Reshaping a minibinder against a DUF1476 protein

The surface covered by the binder was a largely helical face of a DUF1476 domain-containing protein from Hyphomicrobiales, with nonpolar patches among many arginines and an acidic loop. The binder had 68 residues, forming three helices and a long tail. Every structure and binding outcome here was computed, not measured.

Target sequence: MTTRETPDMLEQRERAAESGFVHERDVAFQAHARRDRMFGRWVGHLIGLSGAAADDYGRTLMLSNVEGGSDETLLAAVRTDLAKHGVFGVRATEERLQRKLERLGALADAHLRG

Starting binder: SDEYRERARRLFAEIEARGASQESMKEFIRLAMRARGLPVNEEIVRRLLFELDPDYDSADLIPGFDLQ

Backbone model:
């Protein structure tokens, strides 16, 4: 069914045209979210999860931070979970966690850009 | 941005309490984009929604990323 244009239809067309165009900042948002999900799956393995459970941990971690959480907030949540599961020492150092997050960010960005 | 972040957190709490629908997850992602100072891009919303599917296995993205 073809409808006649209204003010709402013009606004919808403008949003649709804009949403069909992907800017570098949009790719960065997607890469950031993907990084957080991948990081969470890796952390899930450290705390003893595997397969779908590790991936579910990653999805939950990404969702908890996607609305504007900082990397510092993300890392703090992960450190709490690692401590709760007895993961200490060299496996859970702030340096290791930050380095892994950085490397996963680079991987996610490269993968999205193709 | 604080307003959008607060709205997103409220919606996330509702999703956690009652489960997600496709529409509630899309709205959450839209709020998240706005909270980070981005205009809503429906293509990005669609891509993230697809990646959040429980059947989407992140291990297939980059083999071995989670092994070390």
């Amino acid at each position: 069914m073809t409808t006649r244009e209204t003010p709402d239809m013009l606004e919808q067309r403008e949003r649709a045209a804009e949403s069909g165009f992907v800017h570098e900042r949009d790719v960065a948002f997607q890469a950031h979210a993907r990084r957080d999900r991948m990081f969470g799956r890796w952390v899930g393995h450290l705390i003893g999860l595997s397969g779908a459970a590790a991936d579910d941990y990653g999805r939950t971690l990404m969702l908890s931070n996607v609305e504007g959480g900082s990397d510092e907030t993300l890392l703090a949540a992960v450190r709490t979970d690692l401590a709760k599961h007895g993961v200490f020492g060299v496996r859970a150092t702030e340096e290791r966690l930050q380095r892994k997050l950085e490397r996963l960010g680079a991987l996610a960005d490269a993968h999205l850009r193709g | 941005s604080d307003e959008y972040r607060e709205r997103a957190r409220r919606l996330f709490a509702e999703i956690e309490a009652r489960g997600a629908s496709q529409e509630s997850m899309k709205e959450f992602i839209r709020l998240a984009m706005r909270a980070r100072g981005l205009p809503v891009n429906e293509e990005i919303v669609r891509r993230l929604l697809f990646e959040l599917d429980p059947d989407y296995d992140s291990a297939d993205l980059i083999p071995g990323f989670d092994l070390q």

Each variant was built from the best design so far and compared with it. Swaps always refer to the binder.

The first variant, F12L, changed a helix 1 phenylalanine that lay against the target's Leu63 and Ser64. Predicted binding moved upward, and the swap was kept. Leu12 touched only Leu63, so a smaller aliphatic group may have suited that patch better than a ring.

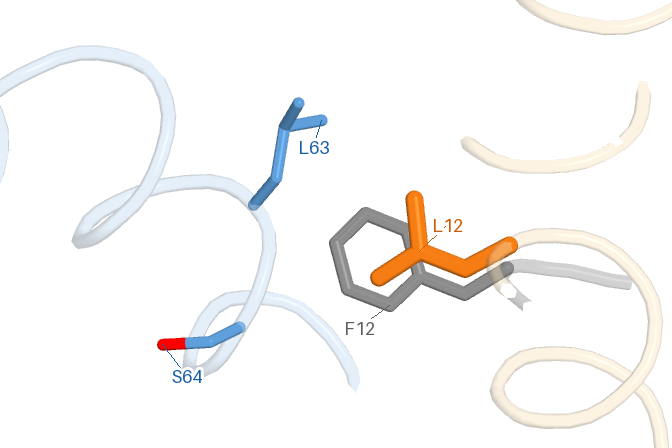
F12L beside target Leu63 and Ser64, with the old side chain gray, the new one orange and target residues blue. Dashes in these pictures mark polar contacts in a single prediction; the description keeps to bonds found in a majority of the models.

Consider next L52I in helix 3, where leucine rested on the target's Arg59, Met62 and Leu63. Modelled affinity was sharply lowered. Ile52 missed Leu63, and the binder's Ser58 and Leu61 also lost contacts. Branching nearer the backbone perhaps altered how the helix and tail settled.

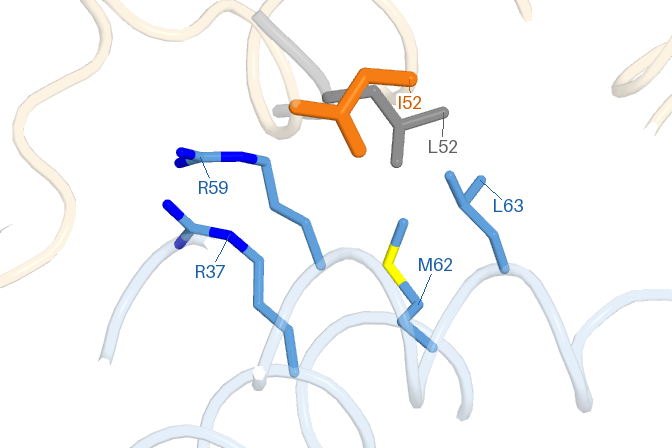
L52I with target Arg37, Arg59, Met62 and Leu63.

I44T replaced a helix 3 isoleucine packed against the target's Asp26 and Phe29. Benchmarked against the best design so far, it ranked far lower for predicted binding. No reliable pose emerged, but threonine, being smaller and more polar, would plausibly cover Phe29 poorly.

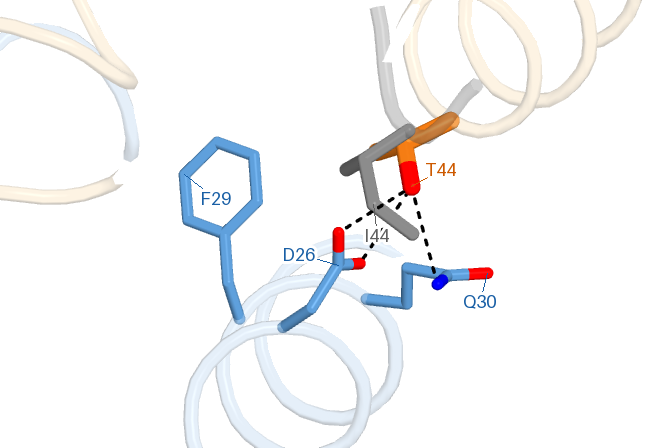
I44T with target Asp26, Phe29 and Gln30.

In the tail, D57Y removed an aspartate that formed a salt bridge with the target's Arg41 but sat near the like-charged Asp55. The computed verdict was strongly destabilizing for binding. Tyr57 lay against target Arg37 and Asp55, and the binder's Ser58 lost its hydrogen bond to Asp55. The lost polar links apparently outweighed any relief from repulsion.

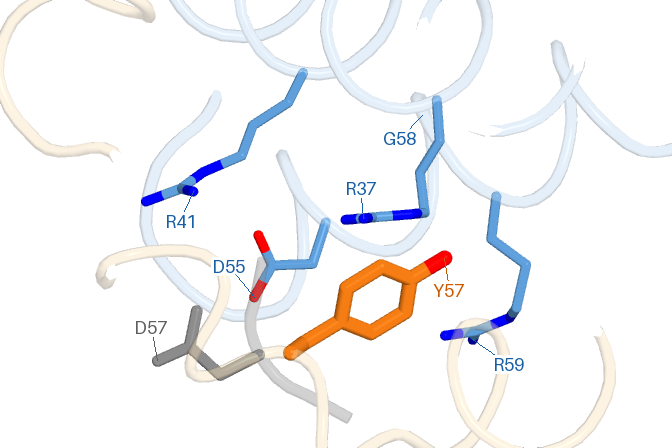
D57Y with target Arg37, Arg41, Asp55 and Arg59.

L48M/L52I changed two helix 3 leucines, the first touching target Phe29, Gln30 and Met62, the second Arg59, Met62 and Leu63. As a result, predicted affinity decreased. Met48 traded Met62 for target Ala33, while Ile52 held Met62 and Leu63 and made a backbone hydrogen bond to Arg59. The binder's Ser58 and Leu61 again lost contacts, suggesting the same disturbance as with L52I alone.

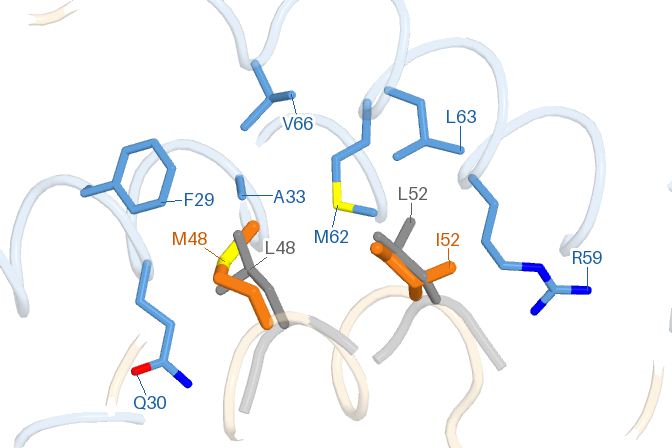
L48M/L52I with target Phe29, Gln30, Ala33, Arg59, Met62 and Leu63.

R9A shortened a helix 1 arginine that formed a salt bridge with the target's Glu67. Predicted binding went steeply downward. Ala9 made no lasting contact, probably because it had neither the reach nor the charge to engage the glutamate.

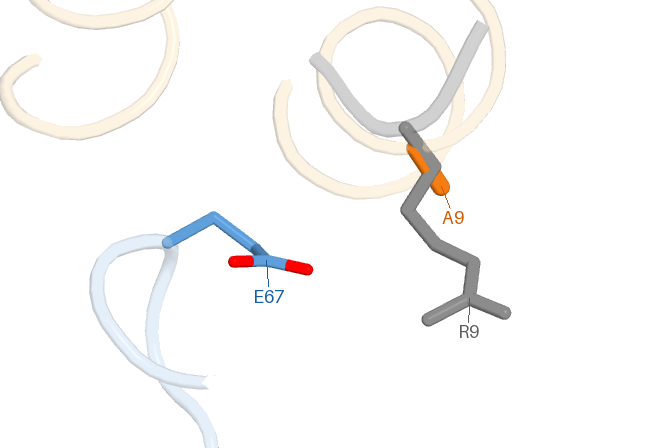
R9A with target Glu67.

D66N/Q68N altered the tail's tip. Asp66 had touched target His45 and paired with Arg41, while the Gln68 backbone hydrogen-bonded to target Trp42 and Arg96. Modelled affinity was raised, and both swaps were carried forward. Asn66 hydrogen-bonded to target Lys100 through side chain and backbone, Asn68 only grazed the surface, and the binder's Phe65 gained contact with Trp42. The tip seemed to have settled more favorably, though neither swap could be credited alone.

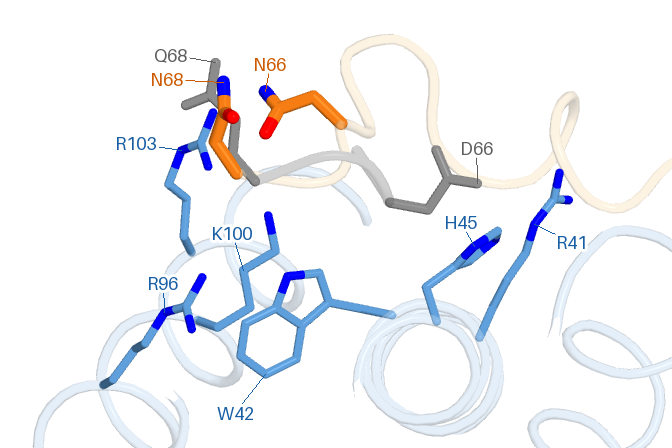
D66N/Q68N with target Arg41, Trp42, His45, Arg96 and Lys100.

L61A trimmed a tail leucine that lay across the target's Arg34, Arg37 and Met38. This variant ranked far below the best design so far in predicted binding. Ala61 had no persistent contact, and the binder's Ser58 and Ile62 each lost a partner. In this pose, leucine probably helped pin the tail down.

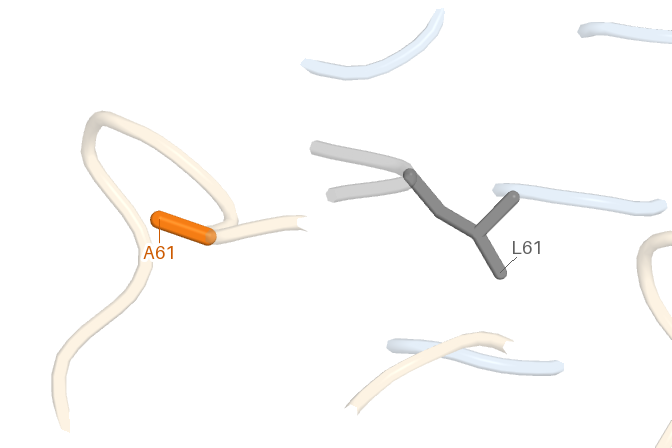
L61A, with the old binder laid onto the new pose and no target residue near enough to draw.

L48M was then tried alone, replacing a leucine that now touched only the target's Phe29. The swap was predicted to destabilize binding severely. Met48 also reached target Gln30, Ala33 and Met62, while hydrogen bonds nearby rearranged. The contacts did not explain the loss; touching more residues was no guarantee of improvement.

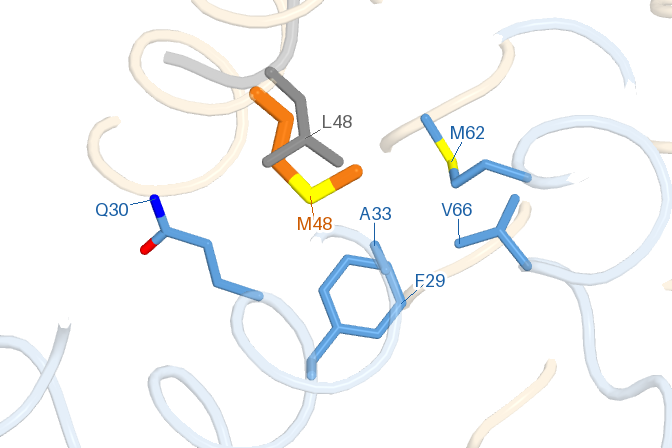
L48M with target Phe29, Gln30, Ala33 and Met62.

N66W replaced the tail asparagine that hydrogen-bonded to the target's Lys100. Expected affinity decreased greatly. Trp66 leaned on target His45 and lost its own bonds to Lys100, suggesting that a bulky ring was a poor substitute for a small polar group.

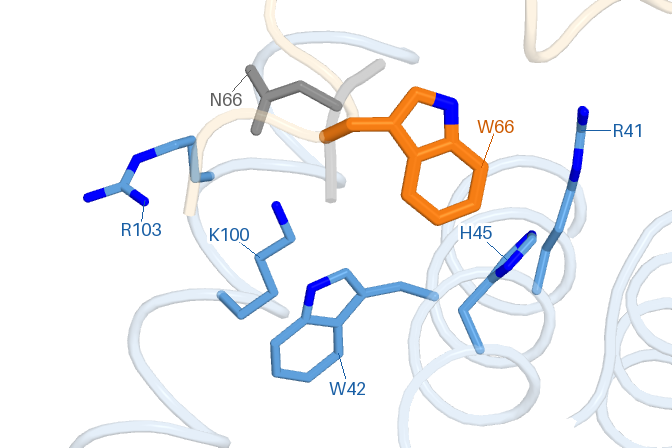
N66W with target Arg41, Trp42, His45 and Lys100.

R47D reversed the charge of a helix 3 residue that hydrogen-bonded to the target's Gln30. The predicted direction for binding was sharply downward. Asp47 scarcely reached Gln30 and was probably too short to preserve the bond.

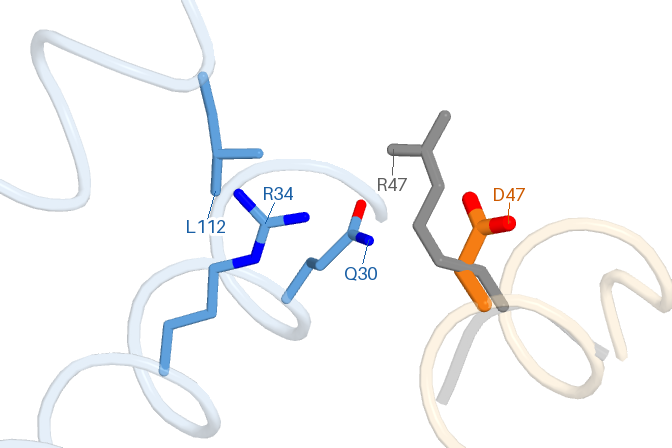
R47D with target Gln30 and Arg34.

Consider L52E/L61S, which made two leucines polar. Leu52 had covered target Arg59, Met62 and Leu63, and Leu61 target Arg34, Arg37 and Met38. Modelled affinity was neither clearly raised nor lowered, so the pair was not kept. The pose shifted: Glu52 made a backbone hydrogen bond to Arg34, Ser61 had no stable partner, and helix 1 lost contacts with target Glu67. New packing by the binder's Leu12, Met25 and Ile29 may have compensated, so the leucines' value seemed to depend on the pose.

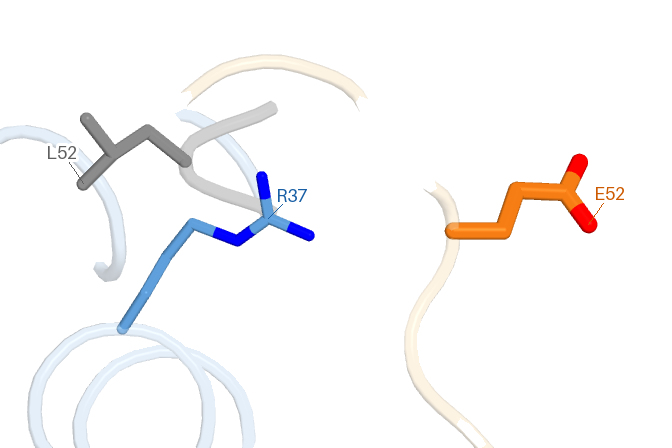
L52E with target Arg37, the old binder laid onto the new pose.

R9M revisited the arginine paired with the target's Glu67. It ranked lower than the best design so far for predicted binding. Met9 still touched Glu67 but could form no salt bridge. Since it cost less than alanine had in an earlier design, both length and charge probably mattered.

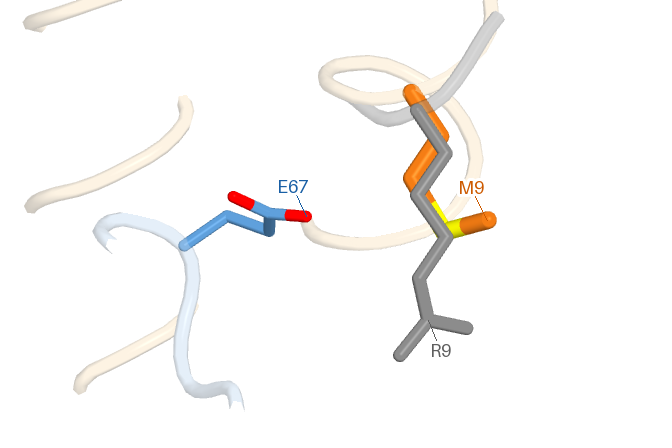
R9M with target Glu67.

R36H/N41Q changed a helix 2 arginine that touched target Phe29, Glu67 and Gly68 and hydrogen-bonded to His32, along with a loop asparagine bonded to target Asp26. The computed effect on binding was heavily destabilizing. Gln41 kept its bond. His36 retained Phe29 and found hydrogen bonds to target Arg25 and Val66, but lost its other partners. Its shorter reach may have contributed, though the swaps were not tested separately.

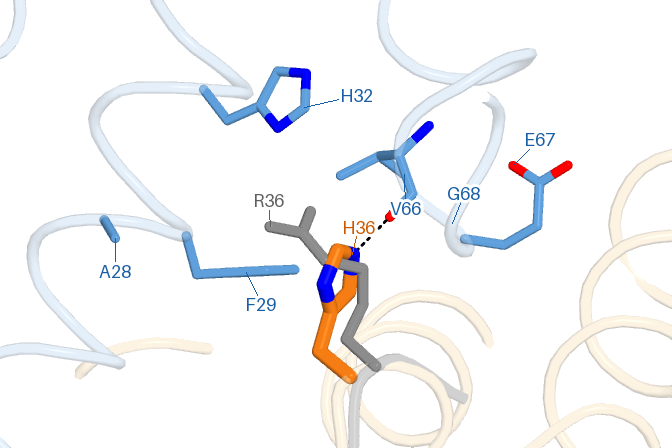
R36H with target Phe29, His32, Val66, Glu67 and Gly68.

R36N/S58V replaced that same arginine and a tail serine that hydrogen-bonded to the target's Arg41 and Asp55. Predicted affinity fell greatly, and the binder could not be placed with confidence. Asparagine lacks arginine's reach and valine lacks serine's hydroxyl, so either could have been responsible.

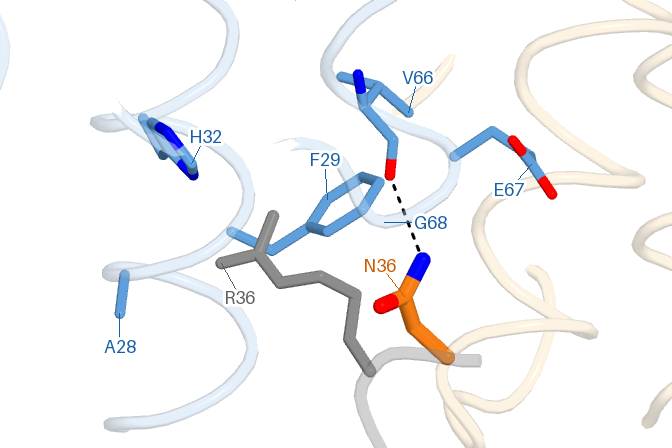
R36N with target Phe29, His32, Glu67 and Gly68.

L48Y introduced an aromatic ring where leucine met the target's Phe29. Predicted binding moved far downward, with no dependable pose. Taken with the methionine result, this suggested a site suited to leucine's compact shape.

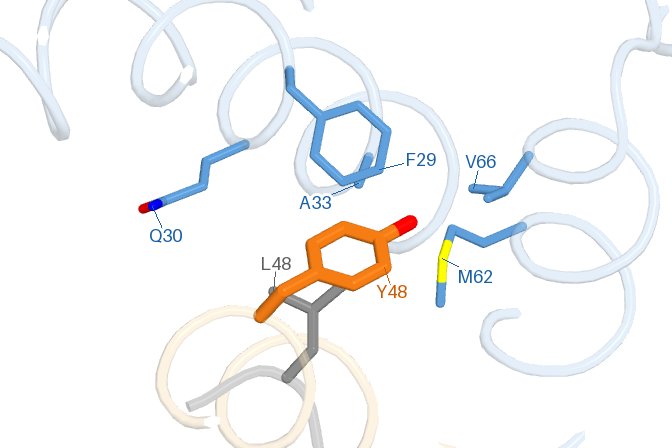
L48Y with target Phe29, Gln30, Ala33 and Met62.

A35D/L38I changed a helix 2 alanine that brushed the target's Glu67 and a loop leucine resting on target Arg25 and Phe29. Modelled affinity was greatly lowered, and the pose was uncertain. Aspartate might have repelled Glu67, or isoleucine might have fitted poorly against Phe29.

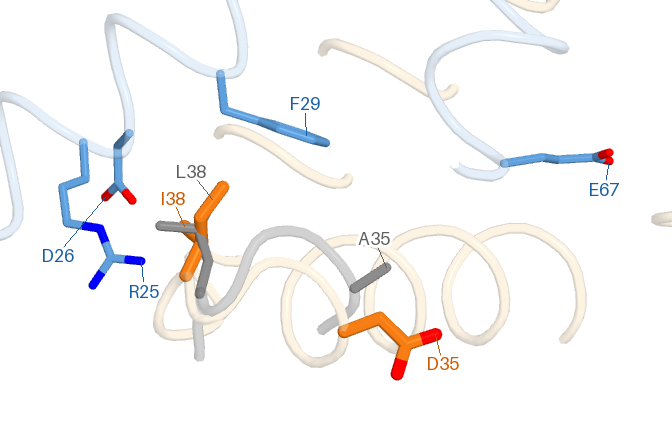
A35D/L38I with target Arg25, Asp26, Phe29 and Glu67.

The best design overall carried F12L/D66N/Q68N. It was predicted to bind far better than the starting design, with a confidently modelled interface.

Final binder: SDEYRERARRLLAEIEARGASQESMKEFIRLAMRARGLPVNEEIVRRLLFELDPDYDSADLIPGFNLN

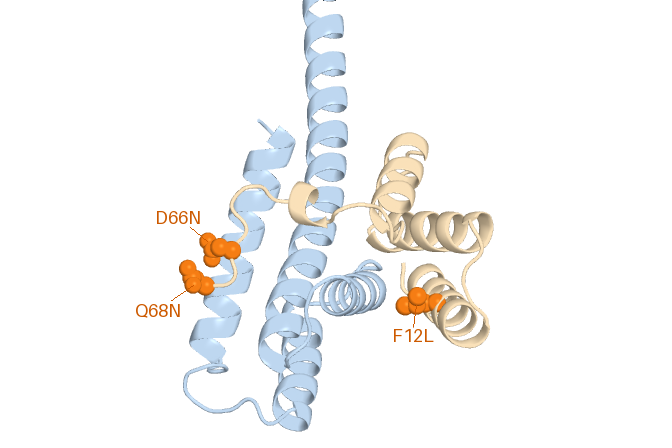
The final complex, with the target pale blue, the binder pale orange and the changed side chains as orange spheres.

The predictions favored well-fitted nonpolar side chains on three target patches. The binder's Leu38, Ile44 and Leu48 gathered around Phe29; its Leu12, Phe28 and Leu52 met Leu63; and its Leu61, Ile62 and Phe65 covered Met38. Leucine was preferred to phenylalanine at position 12 and to methionine or tyrosine at 48. The leucines at 52 and 61 were replaced without predicted cost only together, in a shifted pose.

Around those patches, the predictions favored polar groups that reached their partners: binder Arg9 for target Glu67, Arg47 for Gln30, and Asn66, introduced with Asn68, for Lys100. Keeping binder Arg36 and Ser58 also looked prudent, though each was changed only within a pair. They disfavored shortening the arginines, placing threonine at 44, isoleucine at 52 or alanine at 61, and adding bulky rings at 48, 57 or 66.